# A lab notebook on an antibody against a YCII-related domain

The surface the binder covers is a patch where the end of a helix runs into a loop, flanked by a second loop rich in prolines and acidic residues. It mixes one prominent lysine with several acids, small residues and greasy spots. The target is a YCII-related domain-containing protein from Actinomycetes, and the binder is an antibody Fv. Everything said here about binding comes from computed structure predictions, not from measurements.

Target sequence: MFAQLVIFDGPRSPEFSAAADRAGRGRIMPMLASDPVFGPAHPGSYILQAADGGRAVLILADTEAAITHASKLVTGSELLPDEDPALLTDPDHVVTYEVVYAMSPGFPELGNN

Starting binder: VH: QVQLQQSDAELVKPGASVKISCKASGYRFKNFFMHWVKQKPEQGLEWIGYIYMKDSDTKYNEKFKGKATLTADKSSSTAYMQLNSLTSEDSAVYFCKMIQVTYWGQGTTLTVSS VL: DIVMTQSQKFMSTSLGNRVSVTCKASQNVLNRLAWFQQKPGQSPKTLIYSAKYRHSGVPDRFTGSGSGTDFTLTINNVQSEDLAEYFCQQNYDFSLTFGGGTKLEIK

Here is the predicted structure of the unmutated complex.
């Protein structure tokens, strides 16, 4: 199992944070979940937000190849009609790790609305 | 807003090389795929390849391996395509294309003439 | 190697009519399909992306439909400025392949 950590450094304005959330929750996560290559290889993802508006996305995948496929899919896909390209930025850091230990008591389900 | 600006038309002799540029502007992200497409008069469109601006990773249509070389300067958001050993079959309009914001460059006309 | 086929190379119609341009993929490309218009001597212009979304500034008489392997561009109330060639394009496998084009003539 592999993990990719994608980091957008803070501080970020509410406008840029909302655009990142629209992209992540509205376009990227549905696209990855429905992709026939990545979807089956994807045990989970987490979207993390810092108090200053910084964000991180932790993407889990069975293989490093699946993470590479996901990265290309995200950057090679069209934006939604209501997305403003001027409010989208590159991540500041992208690092891939092999998961060597996992212990999870479970997380509560977070709302999608 | 988003704009893909290509270099000017070229008139060159057979056997020469040419380097066509495509500069992207009007957005903040610099990690994107730049695609290149060939169109001969009265013919369809042919995909040449892409370059990923973040790390210069490339993929080529097998037909264009050895003919085209794709490079990038991500600091200026500029992609380049070099065409080598030019023949009259390379006379065409060449476009750059970005997927995320669905824009085409204006095209660069290449004329290879003796 | 995804092949995109537009079975009709030419179509002829009259002003105000409805026309449908079809595109067939050799394999499932999900919704990762675009339509573009090219007028003589001009660069291609994106009409539809992700199978169904109109690009900025495109009139609502242009609609895209379909998914998987069968896609349709519908032009309602055809106008004289719609004289052009129409191409489909897939971007499913990080490459691009294009349909052969359909030339629309207006009489």
């Amino acid at each position: 199992m592999f993990a990719q950590l994608v980091i957008f450094d803070g501080p970020r304005s509410p406008e840029f944070s909302a655009a990142a959330d629209r992209a992540g929750r509205g376009r990227i996560m549905p696209m990855l979940a429905s992709d026939p290559v990545f979807g089956p290889a994807h045990p989970g993802s987490y979207i993390l937000q810092a108090a200053d508006g910084g964000r991180a996305v932790l993407i889990l995948a069975d293989t490093e190849a699946a993470i590479t496929h996901a990265s290309k899919l995200v950057t090679g896909s069209e934006l939604l009609p209501d997305e403003d390209p001027a409010l989208l930025t590159d991540p500041d850091h992208v690092v891939t790790y092999e998961v060597v230990y996992a212990m999870s008591p479970g997380f509560p389900e977070l709302g999608n609305n | 807003q988003v704009q893909l600006q290509q270099s000017d038309a070229e008139l060159v002799k057979p056997g020469a090389s040419v380097k066509i540029s495509c500069k992207a502007s009007g957005y903040r992200f610099k990690n994107f795929f730049m695609h290149w497409v060939k169109q001969k008069p009265e013919q369809g469109l042919e995909w040449i390849g892409y370059i990923y601006m973040k790390d210069s990773d490339t993929k080529y249509n097998e037909k264009f391996k050895g003919k085209a070389t794709l490079t990038a300067d991500k600091s200026s958001s500029t992609a380049y395509m070099q065409l080598n050993s030019l023949t009259s079959e390379d006379s065409a309009v060449y476009f750059c294309k970005m997927i995320q914001v669905t824009y085409w460059g204006q095209g660069t006309t290449l004329t290879v003439s003796s | 190697d995804i092949v995109m086929t537009q079975s009709q190379k030419f179509m002829s119609t009259s002003l105000g009519n409805r026309v449908s341009v079809t595109c067939k993929a050799s394999q499932n490309v999900l919704n990762r399909l675009a339509w573009f218009q090219q007028k003589p001597g001009q660069s291609p212009k994106t009409l539809i992306y992700s199978a169904k979304y109109r690009h900025s500034g495109v009139p609502d008489r242009f609609t895209g439909s379909g998914s998987g392997t069968d896609f349709t561009l519908t032009i309602n109330n055809v106008q004289s400025e719609d004289l052009a060639e129409y191409f489909c394009q897939q971007n499913y496998d990080f490459s691009l392949t294009f349909g052969g084009g359909t030339k629309l003539e207006i009489k």

Binder residues carry the prefix H: (heavy chain) or L: (light chain), numbered sequentially along each chain; residues without a prefix belong to the target. At the start, H:Asn31 and H:Lys30 met Asp90, H:Phe33 covered Lys72, Thr75 and Gly76, H:Asp57 paired with Lys72, and L:Arg32 paired with Asp35. H:Ile99 and L:Tyr49 lay near Glu78.

## 1. H:31 and L:49

As a variant of the running best, H:asparagine 31 to histidine with L:tyrosine 49 to asparagine was predicted to be a weaker binder of the target. The running best stayed. H:His31 kept both hydrogen bonds to Asp90 and its packing there, and L:Asn49 still touched Glu78. Only H:Ile99 lost a contact, with Ser77. These contacts hardly explain the drop.

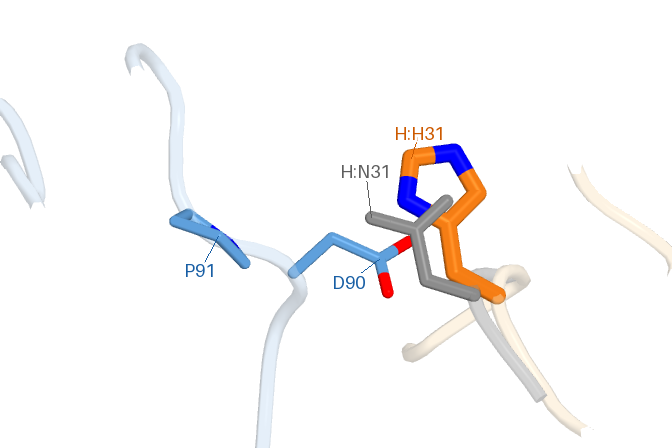
H:asparagine 31 to histidine, with target residues Asp90 and Pro91; old side chain gray, new one orange, target blue. These views use one predicted model apiece and draw its polar contacts as dashes; only those that persist from model to model count as bonds in the text.

## 2. H:33 and H:52

Tagged H:phenylalanine 33 to leucine and H:tyrosine 52 to tryptophan; the binder was now predicted to bind the target more readily, and both swaps were carried forward. H:Leu33 kept Gly76 but gave up Lys72 and Thr75. H:Trp52 lay against Ser71 and Lys72 and hydrogen-bonded to Thr75, where the tyrosine had only packed on Thr75. H:Tyr50 also gained a hydrogen bond to Lys72. The larger aromatic at 52 may have more than replaced what 33 gave up, though the two swaps were not separated.

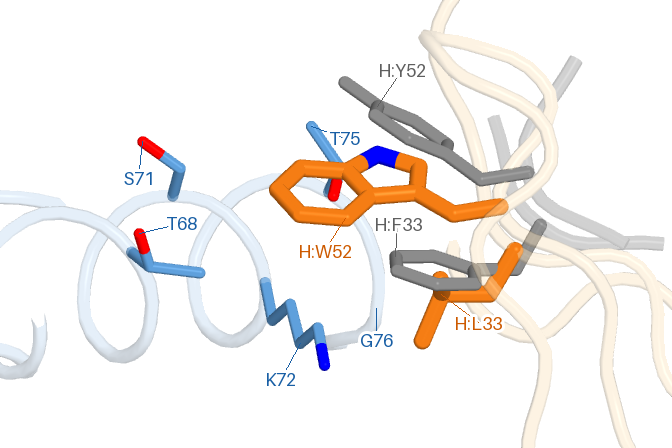
H:phenylalanine 33 to leucine and H:tyrosine 52 to tryptophan, with Thr68, Ser71, Lys72, Thr75 and Gly76.

## 3. H:50 and L:50

Of the two, the running best and the mutant with H:tyrosine 50 to phenylalanine and L:serine 50 to threonine, the better predicted binder was neither. The swaps were not adopted. H:Phe50 lost the tyrosine's hydrogen bond to Lys72 and held no steady contact. L:Thr50 kept the serine's hydrogen bond to Glu78, as expected of a side chain that also has a hydroxyl.

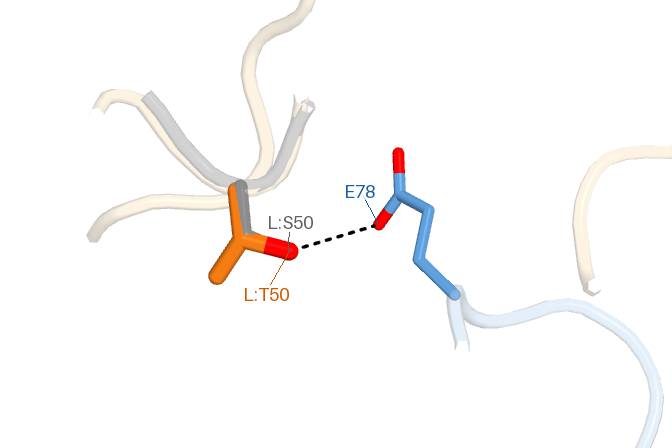
L:serine 50 to threonine, with Glu78.

## 4. H:54 and L:94

The way I see it, H:lysine 54 to tyrosine with L:phenylalanine 94 to leucine was a predicted gain for binding, and both swaps joined the running best. H:Lys54 had only brushed Ser71; H:Tyr54 only brushed Val94. L:Leu94 kept Lys72 and Leu73 but let go of His69. Around them, H:Asp57 now packed on Lys72 and L:Asn91 hydrogen-bonded to Glu78, while H:Tyr50 lost its bond to Lys72 and L:Leu30 left Pro36. With contacts moving both ways, the gain has no clear source.

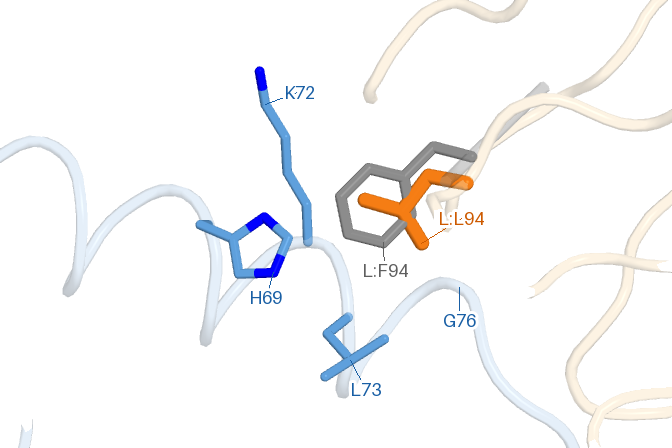
L:phenylalanine 94 to leucine, with His69, Lys72, Leu73 and Gly76.

## 5. H:31 and H:99

Binding change for H:asparagine 31 to tryptophan with H:isoleucine 99 to threonine, as predicted: a large decrease. The running best stayed. H:Trp31 reached Asp90, Pro91 and Val94, but the backbone hydrogen bond from position 31 to Asp90 was gone. H:Thr99 hydrogen-bonded through its side chain to the backbone of Gly76, yet lost the isoleucine's contacts with Ser77 and Glu78. H:Val101 also came away from Pro85. The missing backbone bond may be part of the cost.

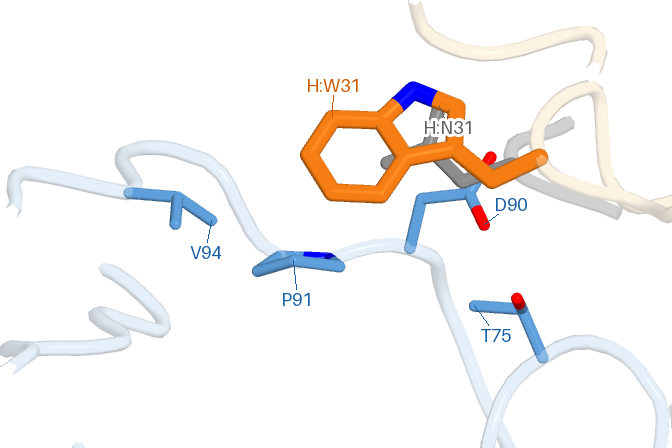
H:asparagine 31 to tryptophan, with Thr75, Asp90, Pro91 and Val94.

## 6. H:33, H:52 and H:102

Here H:leucine 33 to isoleucine, H:tryptophan 52 to aspartate and H:threonine 102 to serine were examined together. Binding to the target was predicted to be greatly diminished by them, so none was kept. H:Ile33 touched Lys72 and Thr75 instead of Gly76, and H:Ser102 grazed Glu78 just as the threonine had. H:Asp52 formed a salt bridge with Lys72 but lost Ser71 and Thr75. Lys72 already had an acidic partner in H:Asp57, so another acid perhaps added less than the lost aromatic had given.

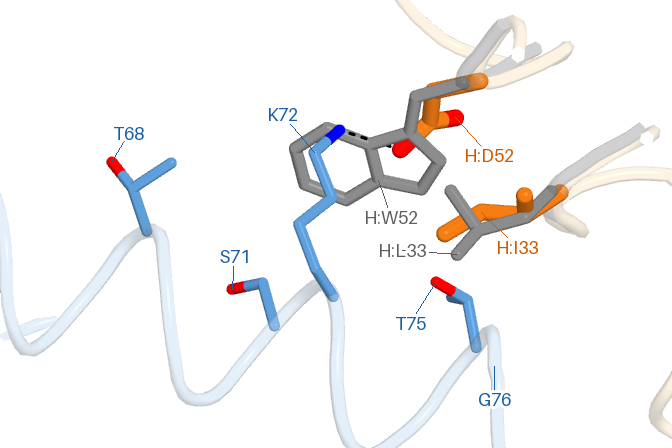
H:tryptophan 52 to aspartate and H:leucine 33 to isoleucine, with Thr68, Ser71, Lys72, Thr75 and Gly76.

## 7. H:30 and H:52

As a variant of the running best, H:lysine 30 to arginine with H:tryptophan 52 to aspartate was predicted to be a far weaker binder of the target, and it was set aside. H:Arg30 kept the backbone hydrogen bond to Asp90. H:Asp52 again traded Ser71 and Thr75 for a salt bridge with Lys72, and L:Asn91 again lost Glu78. With positions 33 and 102 untouched this time, the aspartate looks the likelier culprit.

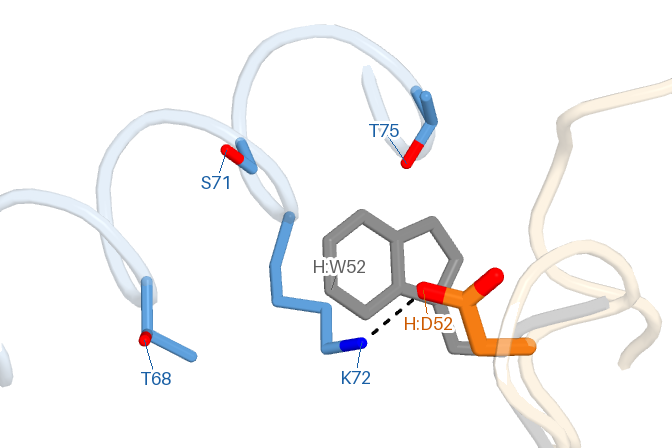
H:tryptophan 52 to aspartate, with Thr68, Ser71, Lys72 and Thr75.

## 8. H:30 and L:30

Tagged H:lysine 30 to arginine and L:leucine 30 to tyrosine; the binder was now predicted to bind the target less readily, and the running best stayed. H:Arg30 held Asp90 through its backbone as before, and L:Tyr30 grazed Ser34 no better than leucine had. H:Tyr50 regained a hydrogen bond to Lys72, but L:Arg32 lost its packing on Leu73 and L:Tyr49 left Pro81. Those losses may matter, though neither swap explains them directly.

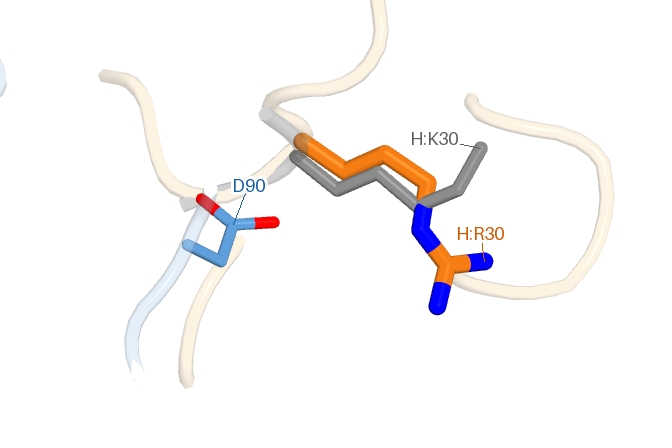
H:lysine 30 to arginine, with Asp90.

## 9. H:31 and L:94

Of the two, the running best and the mutant with H:asparagine 31 to histidine and L:leucine 94 to aspartate, the better predicted binder was the running best, by a wide margin. It therefore stayed. The model could not place this mutant reliably, so its contacts can't be read. The old L:Leu94 had packed on Lys72 and Leu73; a charged side chain probably suits greasy Leu73 poorly.

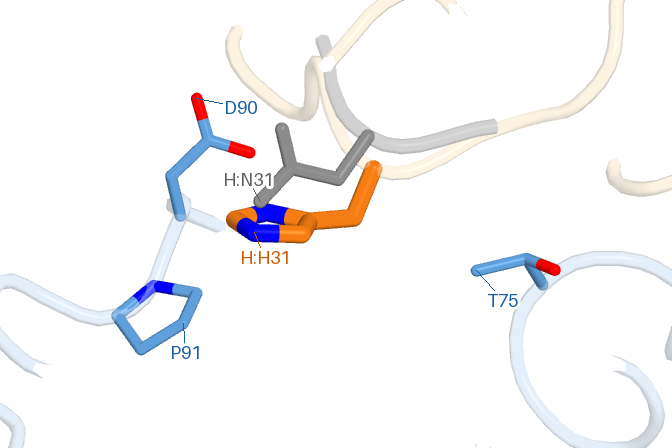
H:asparagine 31 to histidine, with Thr75, Asp90 and Pro91.

## 10. H:29, H:31 and H:99

The way I see it, H:phenylalanine 29 to lysine, H:asparagine 31 to tryptophan and H:isoleucine 99 to threonine together were a predicted gain for binding, and all three were carried forward. This was mutant 5 plus H:Lys29, so the lysine made the difference between the two. Phenylalanine 29 had packed on Pro85, Leu88 and Thr89; the lysine side chain hydrogen-bonded to the backbone of Pro85 and packed on Thr89 and Asp90, where its positive charge may suit the acid. H:Trp31 touched Thr75, Pro91 and Val94 and this time kept the backbone bond to Asp90. H:Thr99 packed on Gly76 and bonded to the backbone of Thr75.

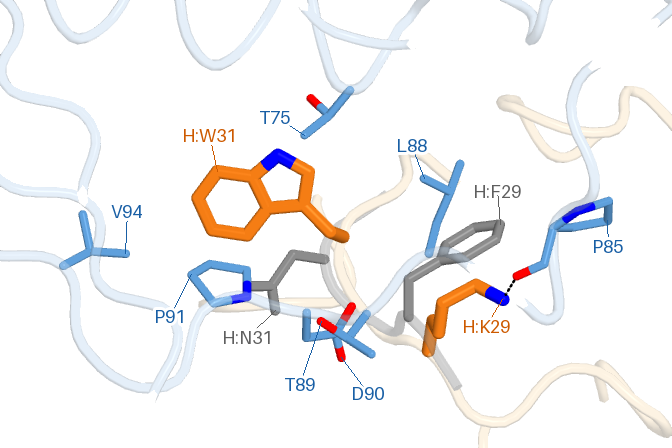
H:phenylalanine 29 to lysine and H:asparagine 31 to tryptophan, with Thr75, Pro85, Leu88, Thr89, Asp90, Pro91 and Val94.

## 11. H:102, L:33 and L:92

Binding change for H:threonine 102 to serine, L:leucine 33 to valine and L:tyrosine 92 to phenylalanine, as predicted: none. The running best stayed. H:Ser102 still packed on Glu78 but lost the threonine's hydrogen bond, while H:Lys97 gained a salt bridge with the same acid. L:33 had no steady contact before or after. L:Phe92 stayed on Pro36, which suggests that the aromatic ring matters more there than the hydroxyl.

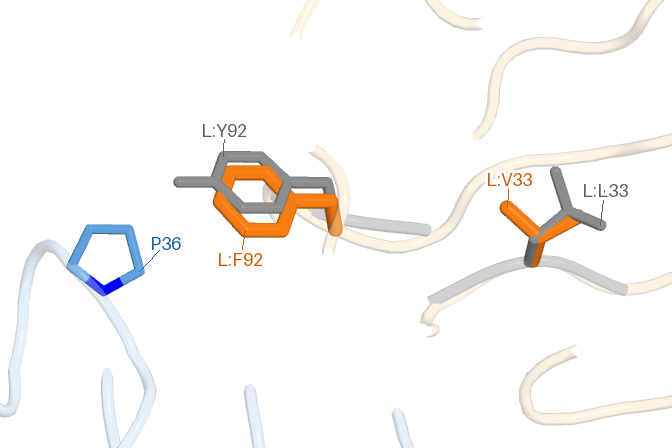
L:tyrosine 92 to phenylalanine and L:leucine 33 to valine, with Pro36.

## 12. H:29, H:99 and L:32

Here H:lysine 29 to proline, H:threonine 99 to proline and L:arginine 32 to glycine were examined. Binding to the target was predicted to be greatly diminished by them, and the running best stayed. H:Pro29 touched only Leu88, H:Pro99 kept Gly76 but not the bond to Thr75, and L:Gly32 lost both the salt bridge with Asp35 and the packing on Leu73. Two positive charges facing an acidic surface were gone, a likely part of the loss.

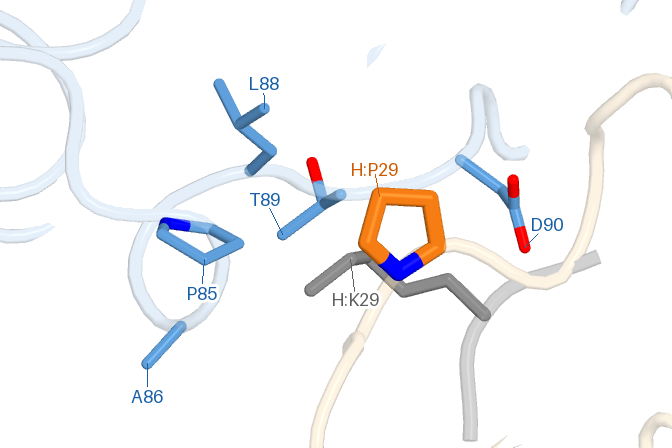
H:lysine 29 to proline, with Pro85, Ala86, Leu88, Thr89 and Asp90.

## 13. H:30, H:57 and L:94

As a variant of the running best, H:lysine 30 to isoleucine with H:aspartate 57 to proline and L:leucine 94 to glycine was predicted to be a far weaker binder of the target. Nothing was carried forward. H:Ile30 kept its backbone bond to Asp90. H:Pro57 and L:Gly94 held no steady contacts, where the aspartate had paired with Lys72 and the leucine had packed on Lys72 and Gly76. Leaving Lys72 without its opposite charge probably hurt.

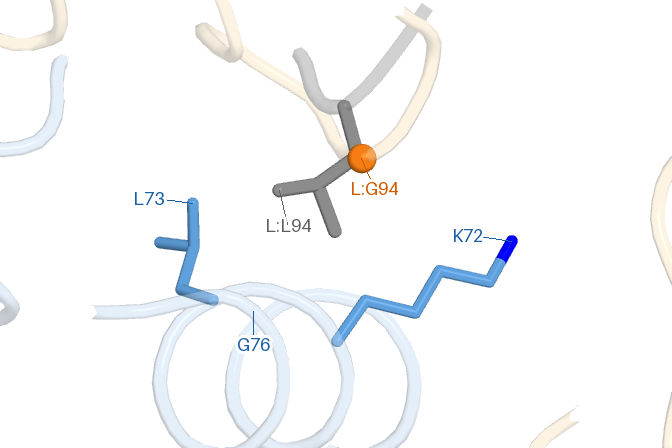
L:leucine 94 to glycine, with Lys72, Leu73 and Gly76.

## 14. H:54 and L:53

Tagged H:tyrosine 54 to leucine and L:tyrosine 53 to methionine; the binder was now predicted to bind the target less readily, and the running best stayed. H:Leu54 lost the tyrosine's packing on Val94, and L:Met53 kept Pro81 but not Leu80. H:Trp31 gained a hydrogen bond to Thr75 and L:Tyr49 reached Leu80, evidently without making up the difference. Both new side chains lack the broad ring of tyrosine, which may be why they covered less.

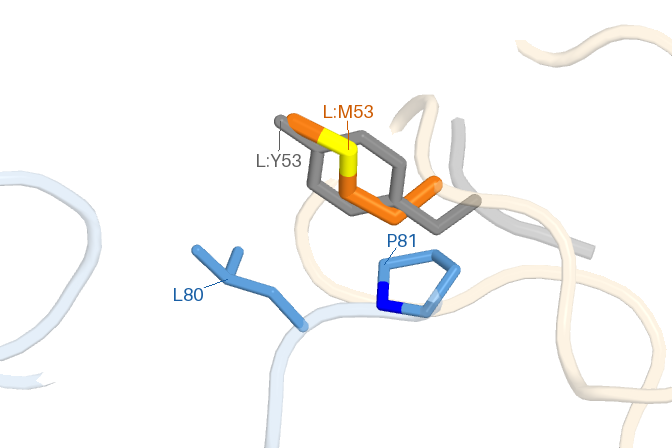
L:tyrosine 53 to methionine, with Leu80 and Pro81.

## 15. H:33, L:53 and L:92

Of the two, the running best and the mutant with H:leucine 33 to valine, L:tyrosine 53 to aspartate and L:tyrosine 92 to isoleucine, the better predicted binder was the running best, by a large margin. It stayed. H:Val33 kept Gly76 but lost Thr75, L:Asp53 kept Pro81 but lost Leu80, and L:Ile92 made only fleeting contact with Pro36. An acid beside greasy Leu80 and Pro81 is probably a poor match, though three swaps share the blame.

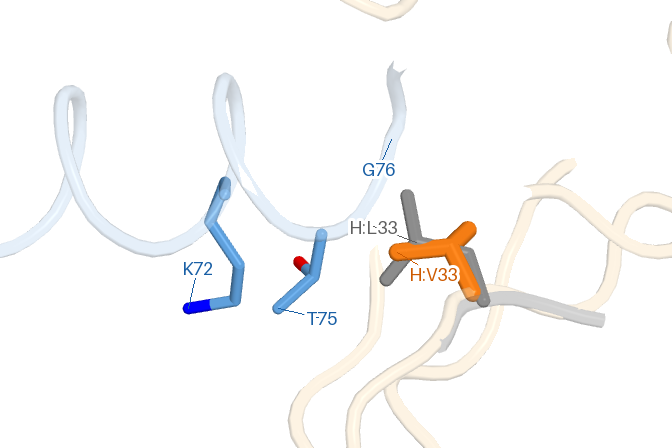
H:leucine 33 to valine, with Lys72, Thr75 and Gly76.

## 16. H:29, H:50 and L:49

The way I see it, H:lysine 29 to glycine, H:tyrosine 50 to lysine and L:tyrosine 49 to phenylalanine together were a large predicted loss for binding, and the running best stayed. H:Gly29 lost the bond to Pro85 and only brushed Leu88 and Asp90. H:Lys50 held no steady contact. L:Phe49 kept Glu78 and Pro81 but lost Leu79, including the hydrogen bond to its backbone. Glycine has no side chain to do the lysine's work, a likely part of the loss.

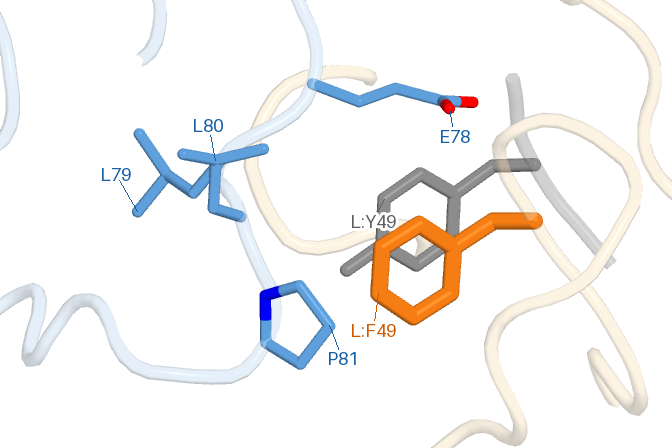
L:tyrosine 49 to phenylalanine, with Glu78, Leu79, Leu80 and Pro81.

## The best design and what this target wants

The best design was mutant 10, predicted to bind far better than the start. It carries H:Lys29, H:Trp31, H:Leu33, H:Trp52, H:Tyr54, H:Thr99 and L:Leu94.

Final binder: VH: QVQLQQSDAELVKPGASVKISCKASGYRKKWFLMHWVKQKPEQGLEWIGYIWMYDSDTKYNEKFKGKATLTADKSSSTAYMQLNSLTSEDSAVYFCKMTQVTYWGQGTTLTVSS VL: DIVMTQSQKFMSTSLGNRVSVTCKASQNVLNRLAWFQQKPGQSPKTLIYSAKYRHSGVPDRFTGSGSGTDFTLTINNVQSEDLAEYFCQQNYDLSLTFGGGTKLEIK

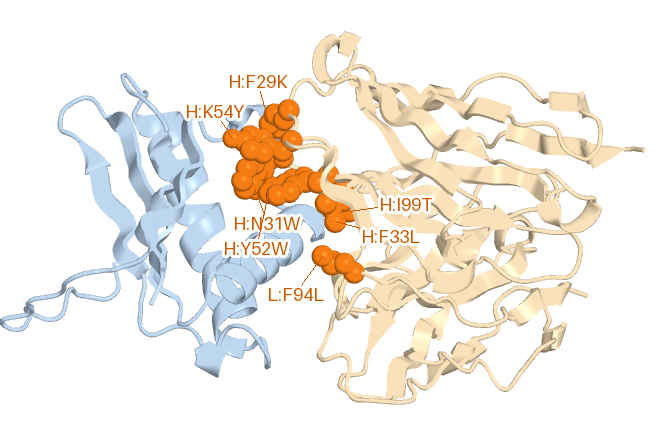
The whole final complex, target pale blue and binder pale orange, with the side chains that differ from the start as orange spheres.

Around Lys72, the predictions favor a large aromatic at H:52 and an acid at H:57. Aspartate at 52 did badly in both mutants that had it, despite its salt bridge. L:94 is best kept greasy and of medium size; aspartate and glycine there came with large losses, though always beside other swaps.

Around Asp90, they favor lysine at H:29, the clearest single lesson: it turned a poor pair, H:Trp31 and H:Thr99, into a good one. Proline and glycine at 29 both appeared in much weaker mutants. H:30 works through its backbone, which every side chain tried preserved.

On the light chain, the predictions favor keeping arginine at L:32 to face Asp35, tyrosine at L:49 and L:53 along Glu78 to Pro81, and an aromatic ring at L:92 on Pro36. Support for these is weaker, because each was changed only alongside others. What to avoid, on this evidence, is an acid against the greasy spots, a small or rigid residue where a long side chain reaches the target, and any swap that leaves Lys72 or Asp35 without its opposite charge.